# Editing a minibinder against a histidine phosphatase family protein

The target was a histidine phosphatase family protein from a Chitinophagaceae bacterium.

Target sequence: MNNNLYIVRHGKILIEERNKSDYLHLSKEGIEFGTFLDKFFKDIYFDQILFQTIDIKTSDPYNRCRETVRGTKGIKAQFDKTQLSKMFTDINKVDTGRQNVLLCFRTDAFNVISNIIGTDDSDEHFNKDFNRIFHFSFTGNHYTFVRKINTEENK

Starting binder sequence: NEYLEAFFALVLLNRFLYRYGTEEEREKLHEDFEGLLEPLALKNPEARKKFREKFEKIVEELRKKYGETFEEFMKKNAR

Structure prediction before any mutation:
């Protein structure tokens, strides 16, 4: 009986809109990535969908992580980087059987996540690439790489 | 930390419904609480009231439907 952790970076954002607006939305490619996630995960009901915000104490109405995972089914909560260690600890304390967790991150949380799941500097198992789904199985705080999905190859 | 407590309370209800409930009950939980957690992180008093009202309502419904199974699950898995 395996617990599953799926990790994705947010979809690509509109760089040109950054120069003309204080708010950044997903690009067309970023939206397509989010749509891929909805279809790929259609038969998985996530116990937790965790999406990163820069600061949990401020409103982020154009949160790129939220937009990326908006259509995927599951209980959604935002977190900032400082909350990751506690959230992973609390996930591992729930004795309810098989868990499915989706984590959507921003680049500044990469090293914290990598340390928690125990990955090294190898880019094969977990990295900062867009359009990737990194799948780990876990028991307690021990994570094992299962696969990396390149969503560009499976359109 | 009110936000994290609310979040993990929903996770426990979701896990209960995964084990003992129906797909329809899990979908309803998801729909009923969509968007309610973020304002709690911002300490919005109206969001607190709305979350509490909805949470108490579903707990009462689950207590009625599932009885001791629900009570034992929540007692065993509460923080």
């Amino acid at each position: 009986m395996n617990n599953n952790l799926y990790i994705v970076r947010h979809g690509k954002i509109l760089i040109e809109e950054r120069n003309k607006s204080d708010y950044l939305h997903l690009s067309k490619e970023g939206i397509e990535f989010g749509t891929f996630l909805d279809k790929f995960f259609k038969d998985i009901y996530f116990d937790q969908i965790l999406f990163q915000t820069i600061d949990i104490k401020t409103s982020d109405p154009y949160n790129r992580c939220r937009e990326t995972v908006r259509g995927t089914k599951g209980i959604k909560a935002q977190f900032d980087k400082t909350q990751l260690s506690k959230m992973f600890t609390d996930i591992n304390k729930v004795d309810t059987g098989r868990q499915n967790v989706l984590l959507c991150f921003r680049t500044d949380a990469f090293n914290v996540i990598s340390n928690i799941i125990g990955t090294d500097d190898s880019d094969e198992h977990f990295n900062k690439d867009f359009n990737r789904i990194f799948h780990f199985s876990f028991t307690g705080n021990h994570y094992t790489f299962v696969r990396k999905i390149n969503t560009e190859e499976n359109k | 930390n009110e936000y994290l407590e609310a979040f993990f309370a929903l996770v426990l209800l979701n896990r209960f419904l995964y084990r003992y409930g129906t797909e329809e009950e899990r979908e309803k939980l998801h729909e009923d609480f969509e968007g309610l957690l973020e304002p709690l992180a911002l300490k919005n008093p109206e969001a607190r009231k709305k979350f509490r009202e909805k949470f108490e309502k579903i707990v009462e419904e689950l207590r009625k439907k599932y009885g001791e199974t629900f009570e034992e699950f929540m007692k065993k898995n509460a923080r």

All structures and outcomes here were predicted by computer, and none was measured in an experiment.

1. The first mutant put phenylalanine in place of the binder's Leu12 and methionine in place of its Asn14. In the prediction it came out far behind the reference (the best design so far, initially the starting binder). Leu12 had only grazed target Val94, while Asn14 had hydrogen-bonded to target Asp47 and rested against Ile75. The mutant could not be placed reliably. Methionine's inability to donate that bond may have mattered, but neither edit was tested alone.

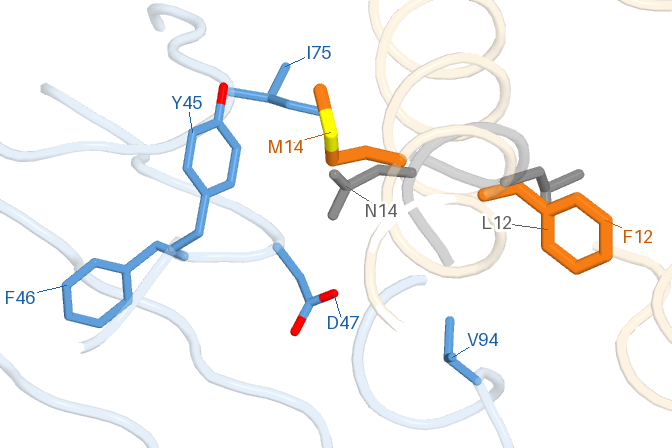
Phenylalanine in place of Leu12 and methionine in place of Asn14 near target Asp47, Ile75 and Val94, with old side chains gray, new ones orange and target residues blue. These views use one predicted model apiece and draw its polar contacts as dashes; a bond that most other predictions lack is treated as absent in the text.

2. With histidine in place of Tyr3 and tyrosine in place of Arg15, predicted binding was about unchanged, and the reference stood. His3 kept the hydrogen bond to the backbone of target Gln78. Tyr15 still lay against target Asp47 and Thr96 but lacked arginine's salt bridge and hydrogen bonds. Binder Arg26 gained a salt bridge to target Asp47, which may have compensated.

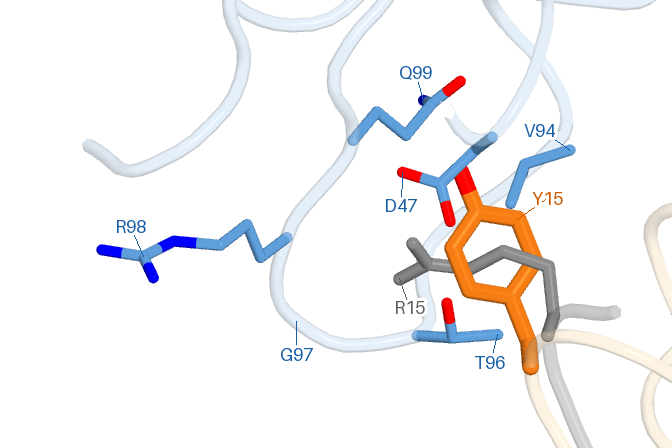
Tyrosine in place of Arg15, with target Asp47, Val94, Thr96 and Gln99.

3. Alanine in place of Leu12 and isoleucine in place of Glu27 performed much like the reference in silico and were not kept. Ala12 made no lasting contact, and position 27 traded a salt bridge with target Lys73 for packing against target Tyr45. Binder Arg15 lost its salt bridge while binder Tyr18 reached target Arg98, so gains and losses may have balanced.

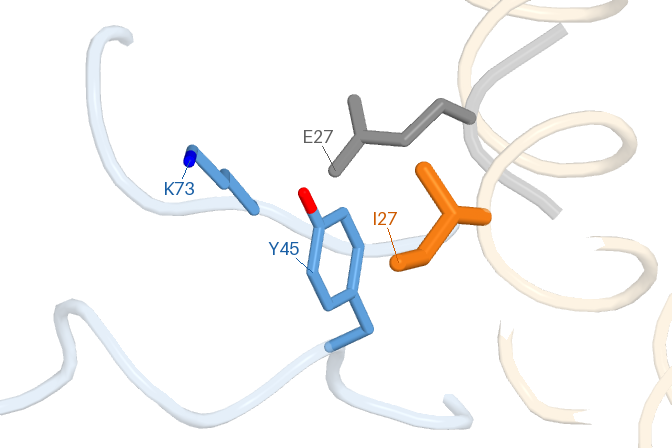
Isoleucine in place of Glu27, with target Tyr45 and Lys73.

4. A mutant with valine in place of Phe7 was predicted to bind far more tightly and became the reference. From the binder's first helix, phenylalanine had touched target Gln48, Leu50, Ile75, Ala77 and Met87, whereas valine touched just Ala77. A longer list of contacts need not mean a better fit: the ring may have crowded this largely nonpolar patch, and valine may have let the helix settle.

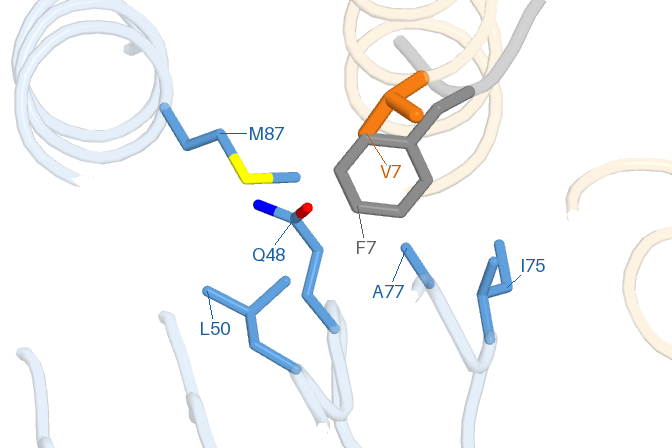
Valine in place of Phe7, with target Gln48, Leu50, Ile75, Ala77 and Met87.

5. Leucine in place of Glu23, together with tyrosine in place of Asn77, outperformed the reference in silico, and both edits were carried forward. Asn77, in the fifth helix, had merely brushed target Asp95 and Thr96, but the larger tyrosine packed against target Val94 and Thr96. Leu23 lost glutamate's faint contact with target Tyr45. The added packing offered a plausible explanation, although the two contributions were not separated.

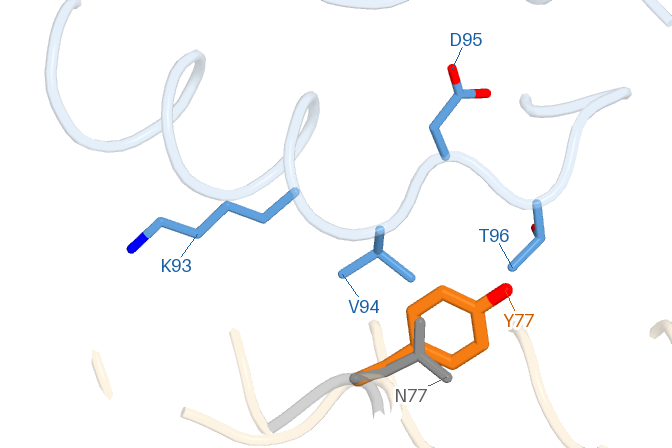
Tyrosine in place of Asn77, with target Lys93, Val94, Asp95 and Thr96.

6. Alanine in place of His30 and arginine in place of Leu42 came out about level in the prediction, leaving the reference unchanged. Ala30 gave up hydrogen bonds to target Tyr45 and the backbone of target Gly74. Arg42 lay along target Lys57, Thr58 and Ser59 as leucine had, perhaps because arginine's long hydrocarbon stem could do similar work.

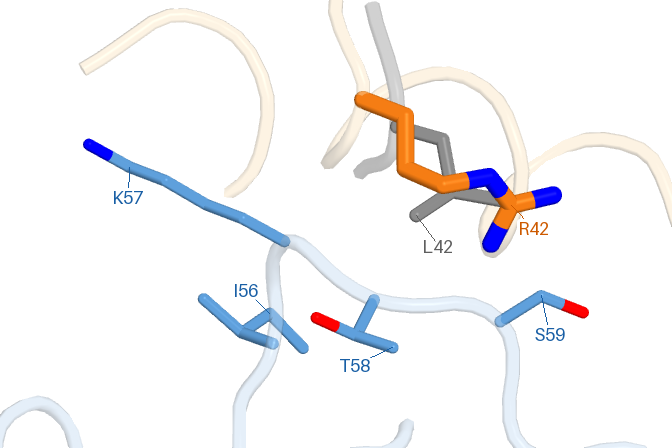
Arginine in place of Leu42, with target Ile56, Lys57, Thr58 and Ser59.

7. Pairing leucine in place of Glu2 with alanine in place of His30 made little difference to predicted binding, and the pair was set aside. Position 2 had no stable contact with either side chain. Ala30 again only skimmed target Tyr45, Gly74 and Ile75, suggesting that the histidine's hydrogen bonds were dispensable.

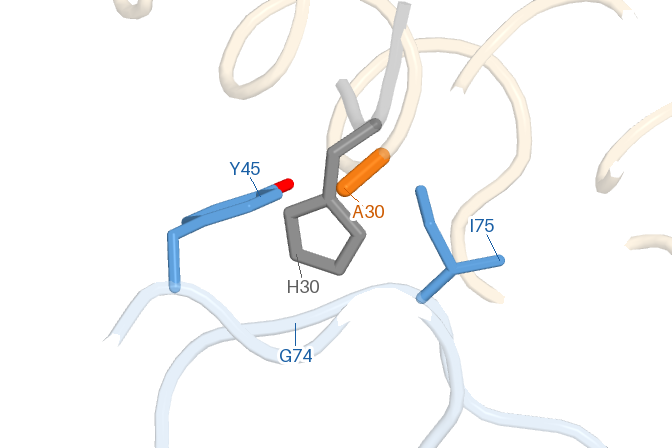
Alanine in place of His30, with target Tyr45, Gly74 and Ile75.

8. Glutamine in place of Leu37, in the third helix, underperformed by a wide margin in silico and was dropped. Both side chains contacted target Ala77, and binder Glu38 even gained hydrogen bonds to target Ser59 and the Asp60 backbone, so the contacts did not explain the loss. A polar amide may have been costly where leucine had supplied nonpolar packing.

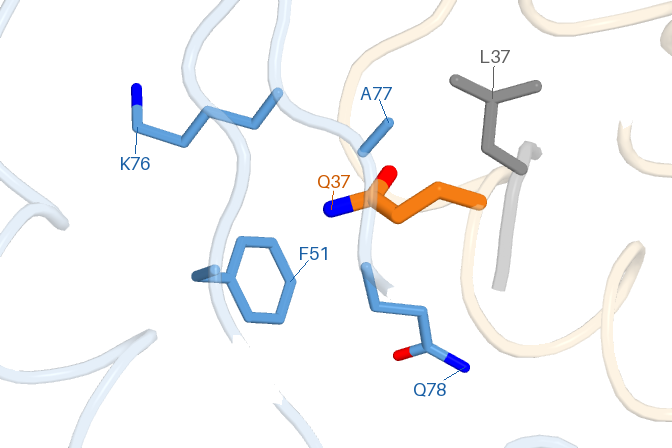
Glutamine in place of Leu37, with target Phe51, Lys76, Ala77 and Gln78.

9. With asparagine in place of Leu42, the binder was predicted to bind more weakly, and leucine stayed. Leucine had spanned target Lys57, Thr58 and Ser59, but asparagine reached only Lys57. Since arginine had preserved that span, reach along this loop seemed to matter more than strict hydrophobicity.

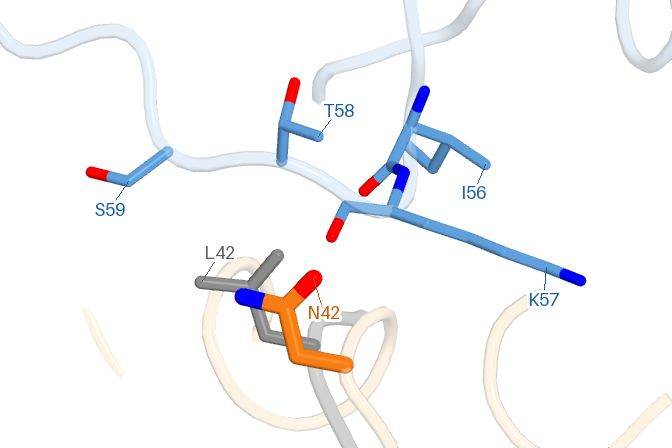
Asparagine in place of Leu42, beside the target loop from Ile56 to Ser59.

10. Histidine in place of Phe8 and glutamate in place of Ala41 came out far behind in the prediction and were discarded. Phe8 had covered target Asp90 and Val94, and Ala41 had sat against target Ile56. No dependable binding arrangement emerged for the mutant. A more polar ring, a bulky charge beside isoleucine, or both could have been responsible.

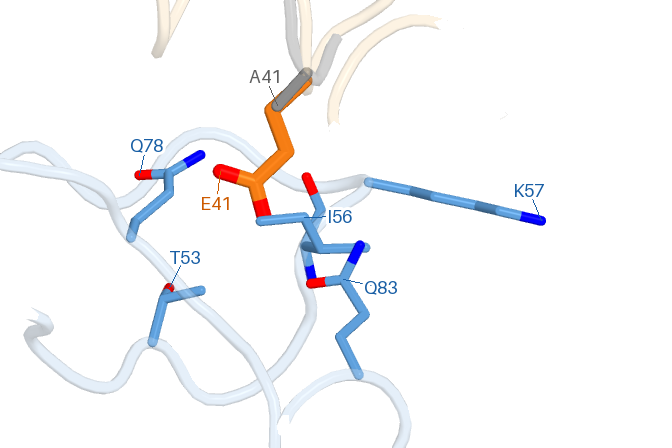
Glutamate in place of Ala41, overlaid on the reference pose near target Ile56, Lys57 and Gln78.

11. A mutant carrying glutamate in place of Gly35 roughly matched the reference in silico and was not adopted. This binder loop position made no persistent contact with the target before or after. Binder His30 stopped packing against target Tyr45, at no evident cost.

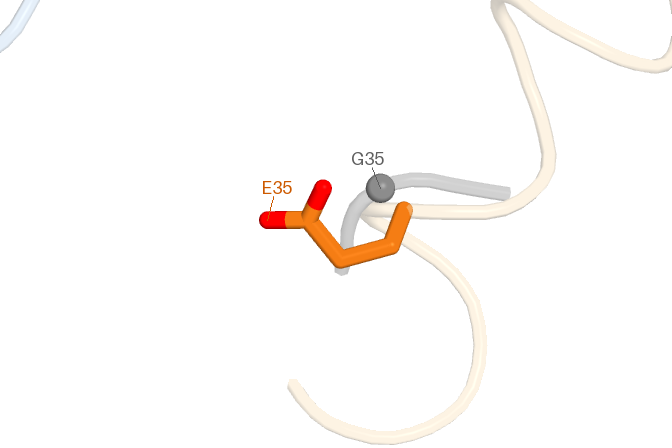
Glutamate in place of Gly35, with no target residue near enough to draw.

12. Glutamate in place of Leu10 gave much weaker predicted binding, so the reference held. Leucine had only lightly touched target Ile75, yet the mutant had no well-defined position on the target. That small contact hardly explained so large an effect. The charge may have been poorly tolerated in nonpolar surroundings, either at the interface or within the binder.

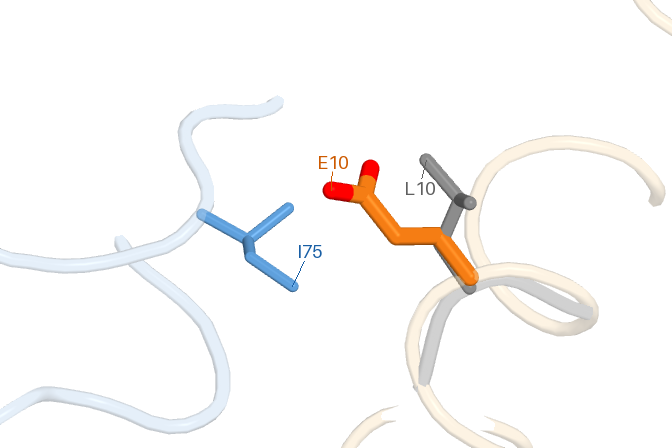
Glutamate in place of Leu10, overlaid on the reference pose beside target Ile75.

13. The next mutant combined phenylalanine in place of Leu10 with glutamate in place of Leu42. It greatly underperformed in silico and was not kept. The leucines had lain by target Ile75 and the Lys57 to Ser59 loop, respectively, but the new complex was too uncertain to interpret. Extra bulk at position 10 and negative charge at position 42 were both possible causes.

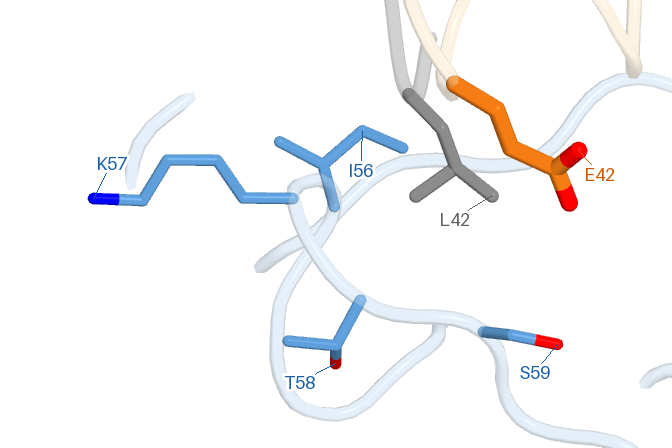
Glutamate in place of Leu42, with target Ile56, Lys57, Thr58 and Ser59.

14. Alanine in place of His30 and glycine in place of Lys43 came out ahead in the prediction, making this mutant the reference. Ala30 again shed the hydrogen bonds to target Tyr45 and Gly74, and loop position 43 had no steady hold on the target either way, so contacts did not account for the gain. The earlier Ala30 mutants had been level, which hinted that glycine eased the binder's loop, but it was never tested alone.

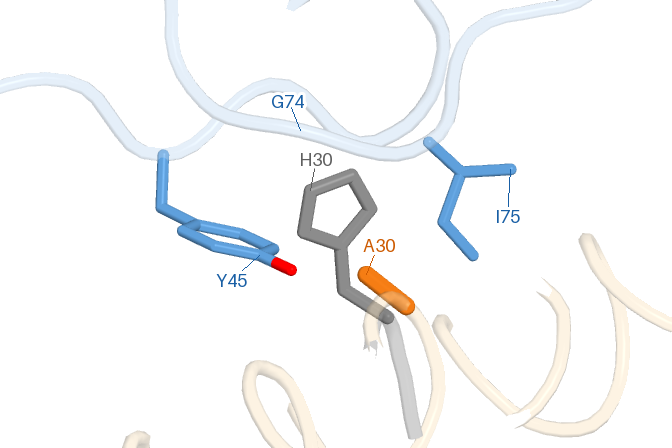
Alanine in place of His30, beside target Tyr45, Gly74 and Ile75.

15. With histidine in place of both Phe8 and Glu38, the mutant was predicted to bind far more weakly and was rejected. His8 kept contact with target Asp90 but lost Val94. His38 hydrogen-bonded to target Gln78 but gave up the salt bridge to target Arg66. Both mutants containing His8 had now fared poorly, though each carried another edit.

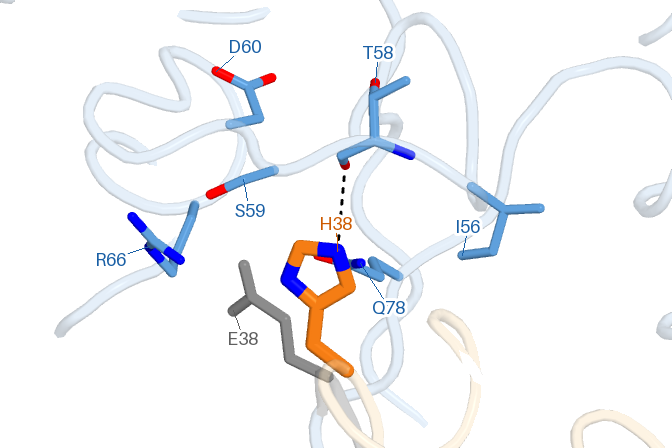
Histidine in place of Glu38, with target Ser59, Asp60, Arg66 and Gln78.

16. Phenylalanine in place of Tyr20 and glutamate in place of Gly35 left the prediction essentially unchanged, and neither was retained. Neither position engaged the target consistently before or after, which probably explained why removing a hydroxyl and adding a charge mattered so little.

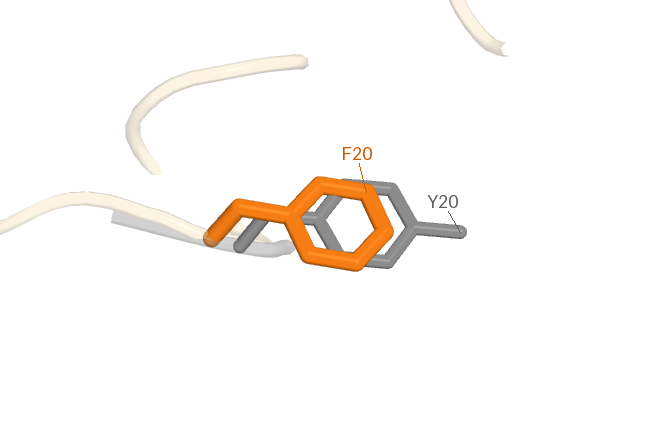
Phenylalanine in place of Tyr20, with no target residue within drawing range.

17. Isoleucine in place of Leu29, in the second helix, ran about even in silico, and the reference remained. Leucine had packed against target Ile75, which isoleucine only grazed. Preserving size and nonpolar character was apparently enough, despite the different branching.

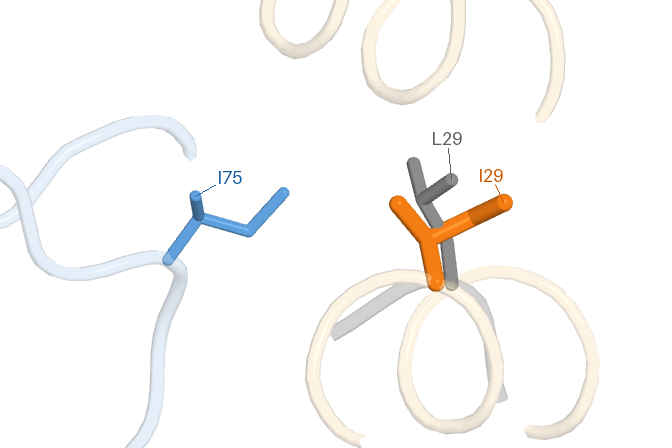
Isoleucine in place of Leu29, with target Ile75.

18. Leucine in place of Glu38 came out behind in the prediction and was dropped. Glutamate had formed a salt bridge with target Arg66 and rested on target Gln78. Leucine could not pair with the arginine and scarcely reached the glutamine. Together with the His38 mutant, this suggested that an acidic side chain was useful here.

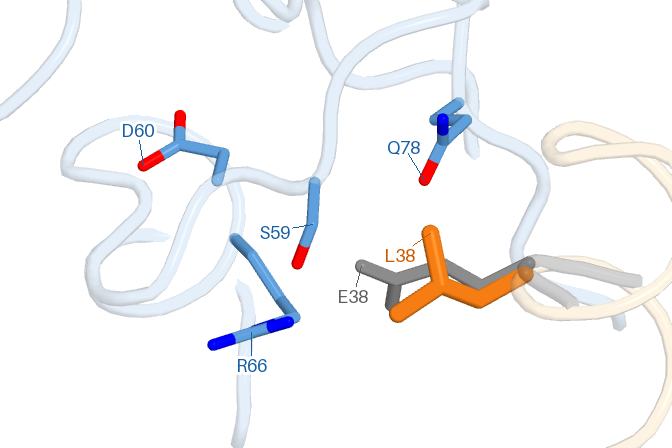
Leucine in place of Glu38, with target Ser59, Asp60, Arg66 and Gln78.

19. Phenylalanine in place of Tyr3 underperformed heavily in silico, so tyrosine stayed. The ring still met target Ile56 and Gln78 and also reached Gln83 and Met87, but the hydrogen bond to the Gln78 backbone was gone. Histidine had kept that bond in the second mutant with no overall loss, suggesting that the polar anchor mattered more than extra packing.

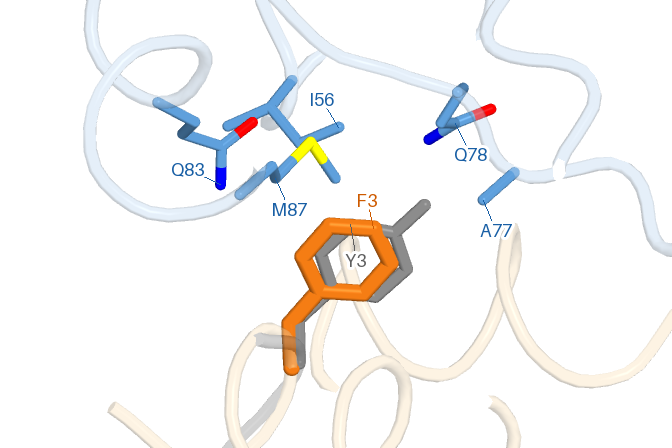
Phenylalanine in place of Tyr3, with target Ile56, Gln78, Gln83 and Met87.

The best design overall was mutant 14, which came out far ahead of the starting binder in the prediction and had a confidently modelled interface. It carried valine in place of Phe7, leucine in place of Glu23, alanine in place of His30, glycine in place of Lys43 and tyrosine in place of Asn77.

Final binder sequence: NEYLEAVFALVLLNRFLYRYGTLEEREKLAEDFEGLLEPLALGNPEARKKFREKFEKIVEELRKKYGETFEEFMKKYAR

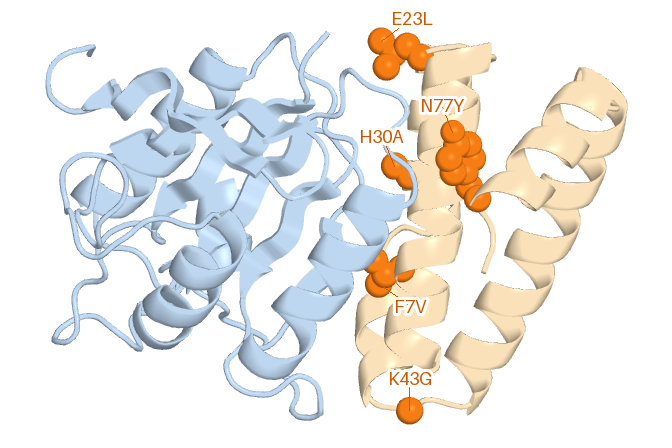
The whole final complex, with the target pale blue, the binder pale orange and side chains that differ from the start as orange spheres.

On the binder's first helix, the predictions favored a ring at position 3 able to hydrogen-bond to the target's Gln78 backbone, and a compact nonpolar residue at position 7 against target Ala77 and Met87. Valine there was the only edit to give a gain on its own. The best design also kept Phe8 on target Asp90 and Val94, Leu10 on target Ile75, and Asn14 and Arg15 as polar partners for target Asp47, although Arg15 appeared replaceable.

On the third helix, the predictions favored nonpolar Leu37 by target Ala77, an acid at position 38 facing target Arg66, and leucine at position 42, or possibly arginine, along target Lys57 to Ser59. Tyr77 against target Val94 and Thr96, and Gly43 in a binder loop, each belonged to a favorable pair of edits. Binder positions 2, 20, 29, 30 and 35 tolerated the replacements tried.

The changes to avoid in the binder, according to the predictions, were a bulky ring at position 7, a charged or polar residue in place of Leu10 or Leu37, a short polar side chain at position 42, and loss of the hydrogen bond at position 3 or the salt bridge at position 38.